# Nanobody changes against a bacterial YdhG-like domain-containing protein

Target sequence: MKESAYKEVQVFIEKLGNTDSVKHQIIEASRRLVFENYPNAAERMMYGGILFSLEEDFGGVFAYKNHVSFEFSIGYQFNDPEKLLEGNGKYRRHVKIRCLDEVKTKKLDFFVKQAQMDDQ

Starting nanobody, numbered sequentially along the chain: QLQLVESGGGLVQAGGSMRLSCAASRNIANDLIGWHRQAPGKQRELVAKIVGRRTKYADSVKGRFTISRDNTKNTVYLQMNSLKVEDTAVYYCAAHSVETLEWYWGQGTQVTVSS

All structures were computer models, and all effects on binding were predicted from them rather than measured.

## I33M/Y57V

I33M/Y57V ranked better than the starting nanobody and became the reference, the design on which further changes were made. In CDR1, neither I33 nor M33 touched the target consistently. In CDR2, V57 kept the hydrogen bond to target D118, which used the binder's backbone and needed no aromatic ring. Elsewhere, binder L32 gained contact with target F110, while binder H96 and E99 lost their links to target K113 and K107. These contacts did not clearly explain the gain, and neither change could be credited alone.

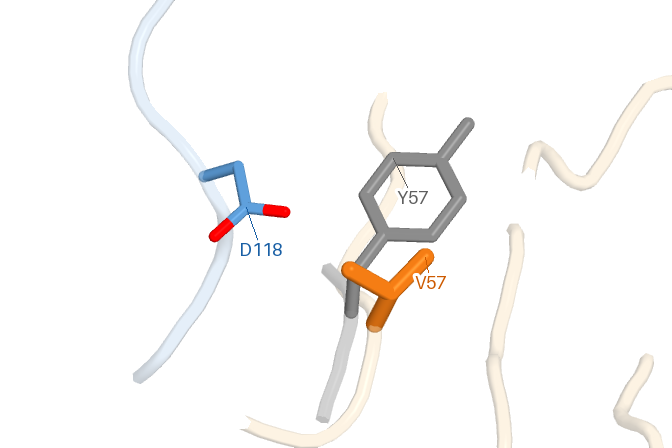
Y57V is shown beside target D118, with the old side chain gray, the new one orange and the target blue. Dashes in these pictures mark polar contacts in a single prediction; a bond that most other predictions lack is treated as absent in the text.

## L32W/K56L

The calculation strongly disfavored L32W/K56L. In CDR1, the bulkier W32 still met target K113 but lost F110. In CDR2, uncharged L56 stayed against target M117 but gave up the lysine's packing and salt bridge with D118. Either change could have been responsible.

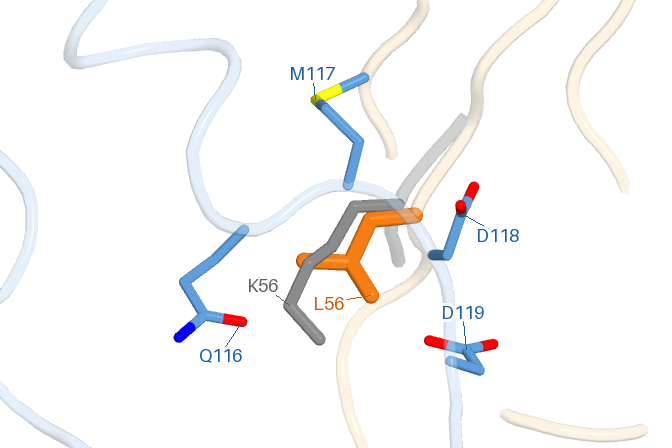
K56L is shown with target Q116, M117, D118 and D119.

## L32F/R54K

L32F/R54K ranked far lower than the reference. The candidate could not be placed reliably on the target, so its contacts were unknown. In the reference, R54 of CDR2 lay against target Q77, F78 and M117 and hydrogen-bonded to the Q114 backbone. Lysine preserves arginine's charge but not its flat guanidinium group, which may have mattered, although L32F could also have contributed.

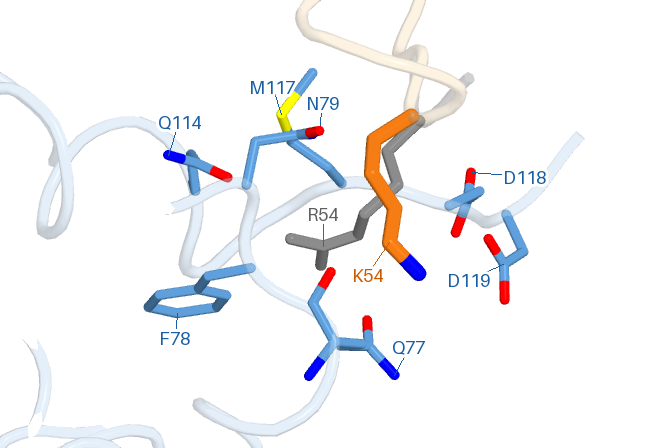
R54K is shown among target residues including Q77, F78, Q114 and M117.

## N30V/T55V

The predicted effect of N30V/T55V was strongly negative. V30 in CDR1 still touched target P81 and added a backbone hydrogen bond to N79, while V55 in CDR2 kept its main-chain bond to target D118. The losses lay elsewhere: binder L32 no longer rested on target F110, nor binder K56 on target D118. These modest differences left the size of the drop unexplained.

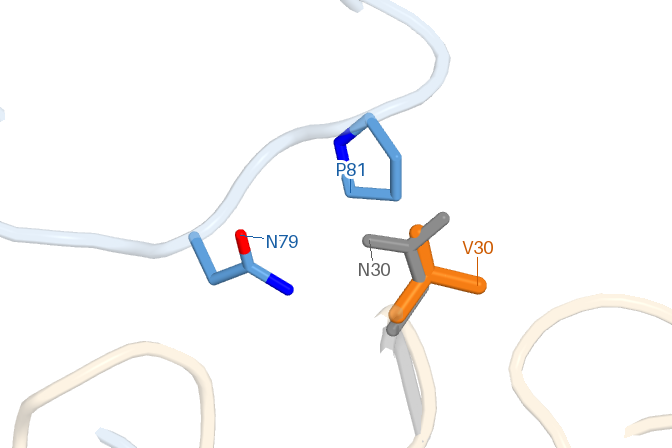
N30V is shown beside target N79 and P81.

## L32Q

L32Q ranked about level with the reference and was not kept. The polar glutamine retained target K113 but lost F110, and the nanobody shifted on the target. Binder K49 lost its hydrogen bond to the target K113 backbone, while binder R54 and H96 formed new ones to the target's Q77 backbone and N37, respectively. Gains and losses may have balanced.

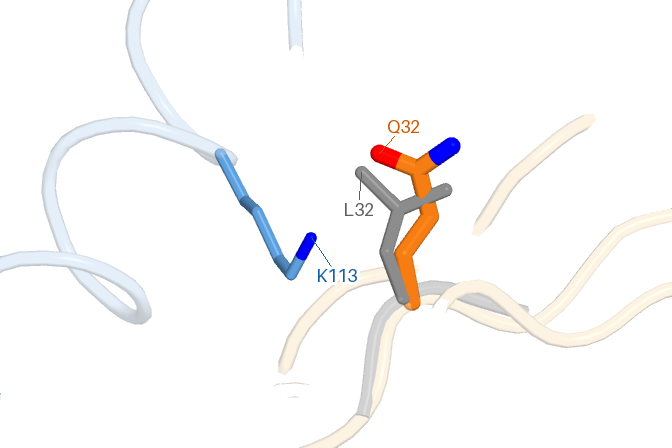
L32Q is shown near target K113, with the old binder superimposed on the new pose.

## L101Y

L101Y, in CDR3, ranked worse. Leucine had lain against target K104 and K107, whereas tyrosine touched K107 and F110. Binder V98 also lost its backbone hydrogen bond to target K107. The larger ring may have suited the lysines' hydrocarbon stems less well and disturbed the loop.

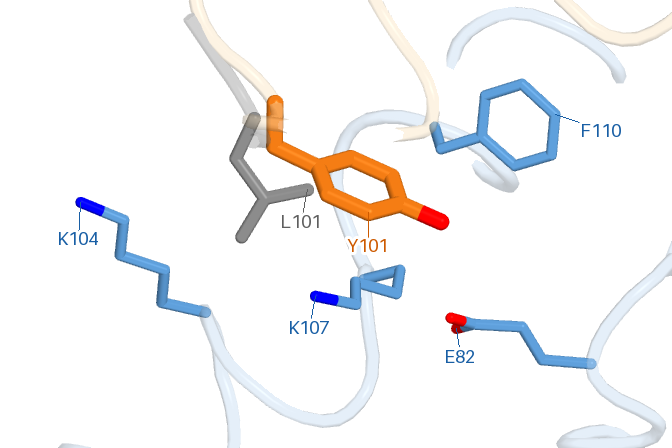
L101Y is shown with target E82, K104, K107 and F110.

## G52N

G52N left the ranking essentially unchanged and was not adopted. This CDR2 glycine had only grazed target N79. Asparagine made fuller contact, and binder N30 gained a backbone hydrogen bond to the same residue, but neither addition brought a predicted benefit.

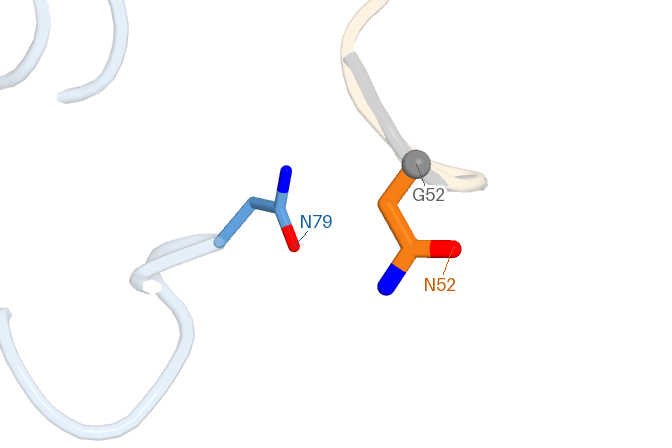
G52N is shown next to target N79.

## T55N

T55N was disfavored by the calculation. The main-chain hydrogen bond to target D118 persisted, so the contacts offered no explanation. Asparagine generally favors an extended backbone less than threonine does, and may have supported this pairing less well.

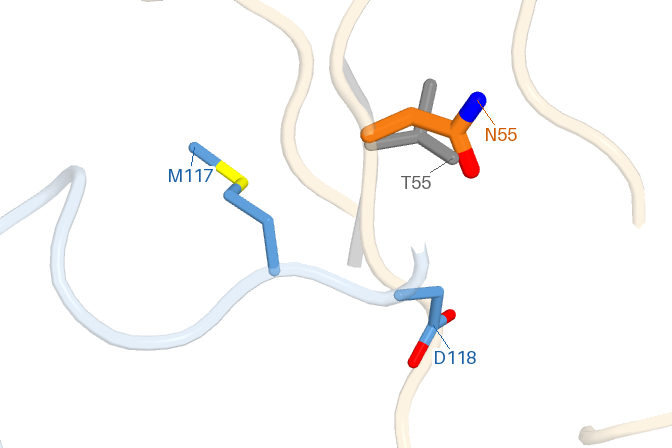
T55N is shown with target M117 and D118.

## L32H/R54Y

L32H/R54Y ranked far worse, and no dependable model of its complex emerged. It put rings in place of both the leucine on target F110 and K113 and the arginine bonded to the target Q114 backbone. Altered shape or the loss of positive charge might have hurt, but the two changes could not be separated.

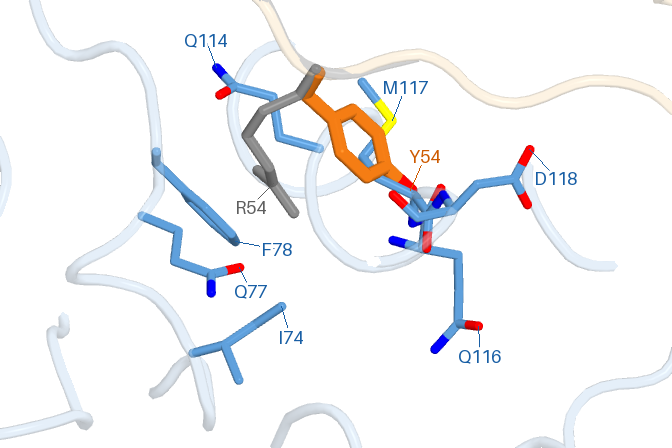
R54Y is shown overlaid on the earlier design's pose, near target residues including Q77, F78, Q114 and M117.

## W103T

W103T ranked far higher and became the reference. The CDR3 tryptophan had rested against target K113, whereas threonine made no persistent target contact. However, binder H96 regained target K113, binder E99 recovered its backbone hydrogen bond to target K107, and binder R54 added a hydrogen bond to target Q114. Binder L32 lost target F110. Removing the bulky ring plausibly let the rest of CDR3 settle more favorably.

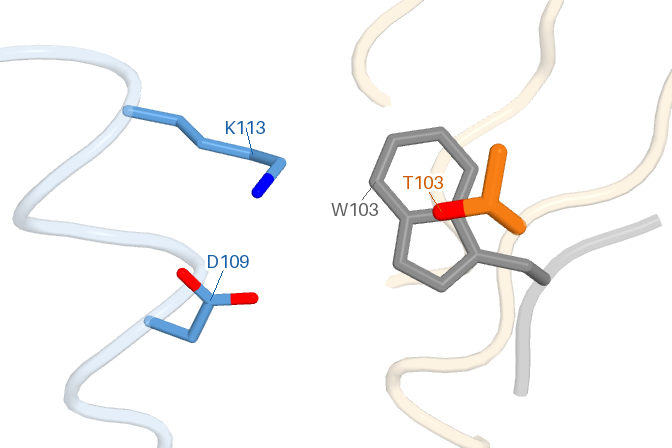
W103T is shown with target D109 and K113.

## K49S/K56S

K49S/K56S had a large negative predicted effect. Its placement on the target was too uncertain to assign contacts. In the reference, K49 of CDR2 hydrogen-bonded to target Y38 and the backbones of K113 and Q116. Binder K56 formed a salt bridge with target D118, and both lysines touched target M117. Short, neutral serines probably could not span these distances, though each change's share was unresolved.

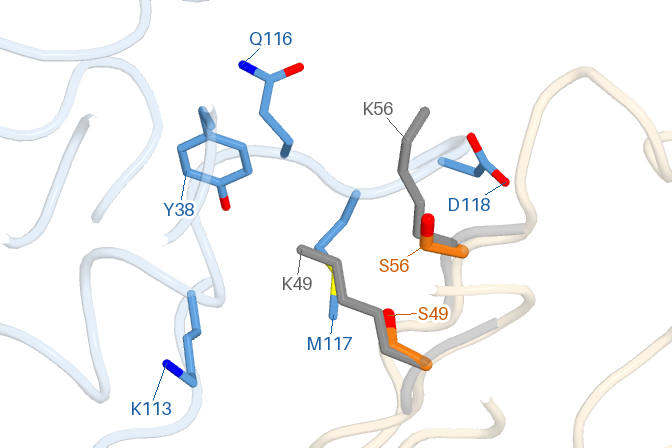
K49S/K56S is shown overlaid on the earlier design's pose, with target Y38, K113, Q116, M117 and D118.

## T55F

The calculation was indifferent to T55F, so threonine stayed. Phenylalanine kept the main-chain bond to target D118 and also leaned against that residue. Tolerance of so large a ring suggested that this position contributed mainly through its backbone, although T55N had shown that the side chain still mattered.

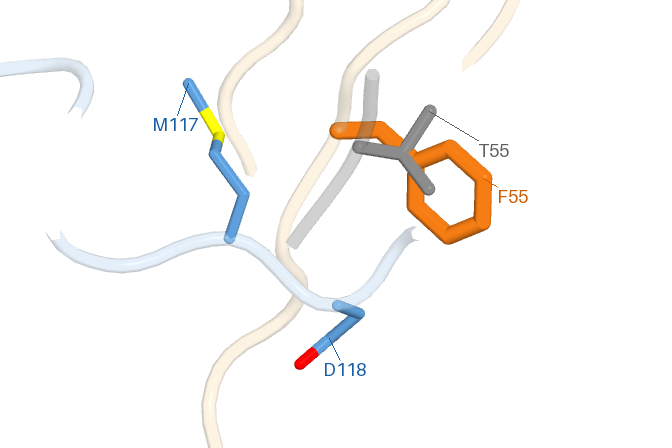
T55F is shown beside target M117 and D118.

## R54Y/K56T

R54Y/K56T ranked far below the reference. Y54 kept target Q77 and M117 and reached D118 and D119, but lost F78 and the hydrogen bonds to Q114. T56 bonded to the target Q116 backbone in place of the M117 contact and D118 salt bridge. Binder K49, V51 and V57 also lost interactions with target Q116, F110 and D118, respectively. A new salt bridge from binder R53 to target D119 apparently could not offset this broad disruption of CDR2.

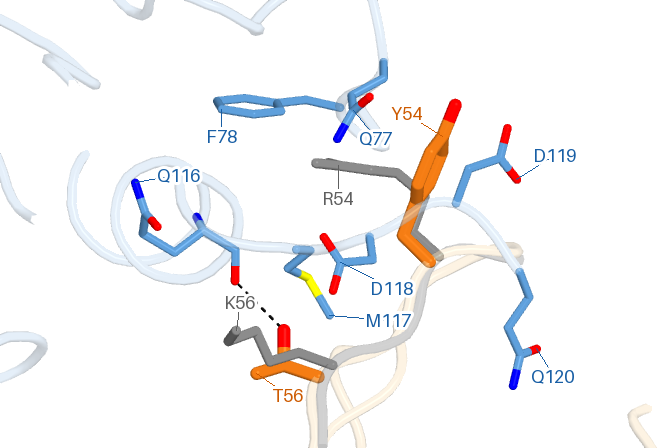
R54Y/K56T is shown with target Q77, F78 and Q116 through Q120.

## H96F

H96F was favored by the calculation and became the reference. The CDR3 histidine had touched only target K113, while phenylalanine covered D109, F110 and K113 on the target helix. A nonpolar ring likely suited the surface formed by F110 and the K113 stem, outweighing the loss of a hydrogen bond between binder R54 and target Q114.

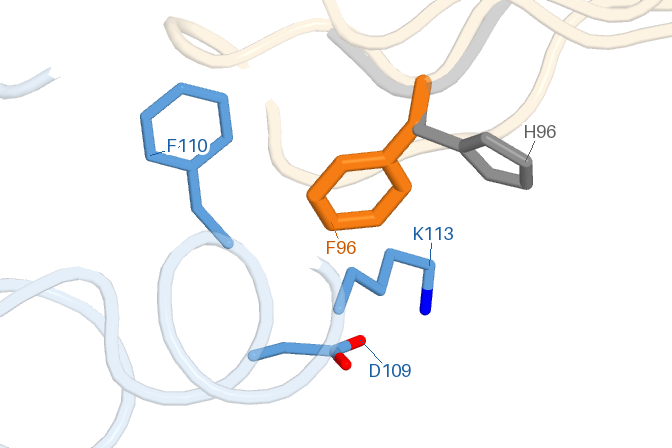
H96F is shown with target D109, F110 and K113.

## K56L

K56L alone ranked about the same as the reference and was not carried forward. Leucine lost target Q116 and the D118 salt bridge but stayed in contact with M117 and D118, suggesting that packing mattered more than charge here. This also cast suspicion on L32W in the earlier L32W/K56L candidate, although the reference had since changed.

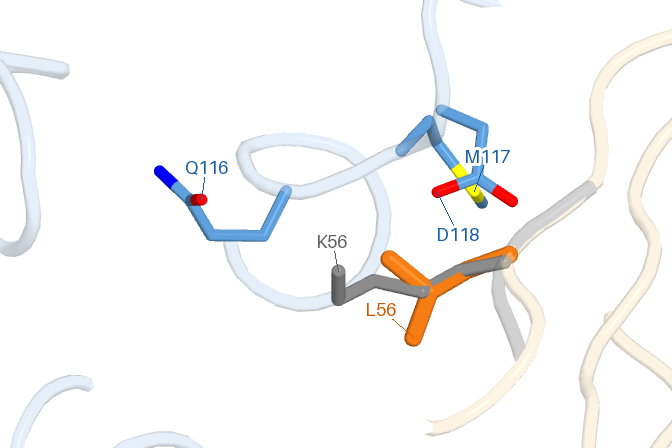
K56L is shown beside target Q116, M117 and D118.

## V98E

The predicted effect of V98E was roughly neutral, and valine was retained. In CDR3, glutamate preserved the contact with target F110 and the backbone hydrogen bond to K107. It added a salt bridge with target K107 and reached P81 and E82, where repulsion between like charges may have cancelled the benefit.

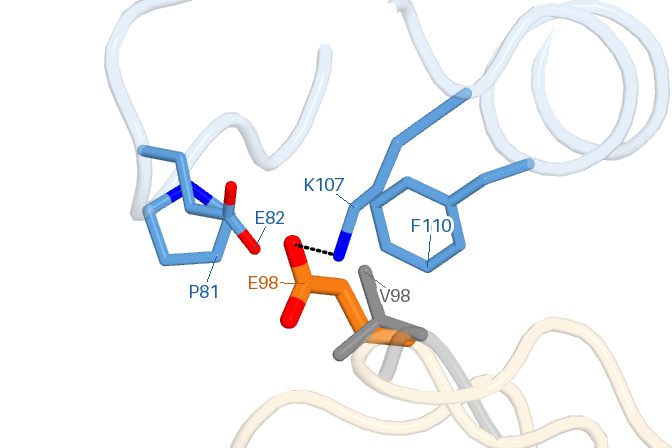
V98E is shown with target P81, E82, K107 and F110.

## I33M/Y57V/H96F/W103T

The best design combined I33M/Y57V/H96F/W103T and ranked far better than the start, with a confidently predicted interface.

Final sequence: QLQLVESGGGLVQAGGSMRLSCAASRNIANDLMGWHRQAPGKQRELVAKIVGRRTKVADSVKGRFTISRDNTKNTVYLQMNSLKVEDTAVYYCAAFSVETLETYWGQGTQVTVSS

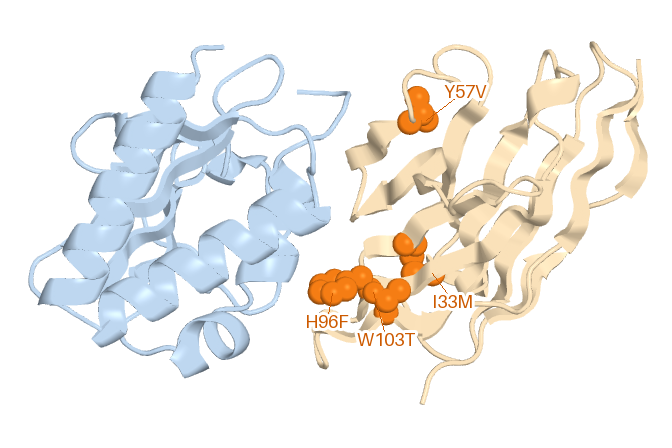
The final complex is shown with the target pale blue, the binder pale orange and side chains that differ from the start as orange spheres.

Overall, the predictions favored a CDR2 gathered around target M117 and D118. Long, hydrogen-bonding side chains at binder K49 and R54 reached the target backbone, V51 supplied nonpolar contact, and positions 55 and 57 held target D118 through their main chains. Binder position 56 accepted lysine or leucine, and position 55 threonine or phenylalanine. In CDR3, the calculation preferred phenylalanine at 96 against target F110 and K113, leucine at 101 along target K104 and K107, and small threonine at 103, with the backbones of binder 98 and 99 bonded to target K107.

The predictions argued against tryptophan at binder position 103, tyrosine at 101 and asparagine at 55. Every candidate that replaced K49 or R54, or put a ring at 32, ranked far worse, as did N30V/T55V, though all were paired changes. Extra contacts alone were not reliably favored, including a salt bridge that brought an acidic side chain close to target E82.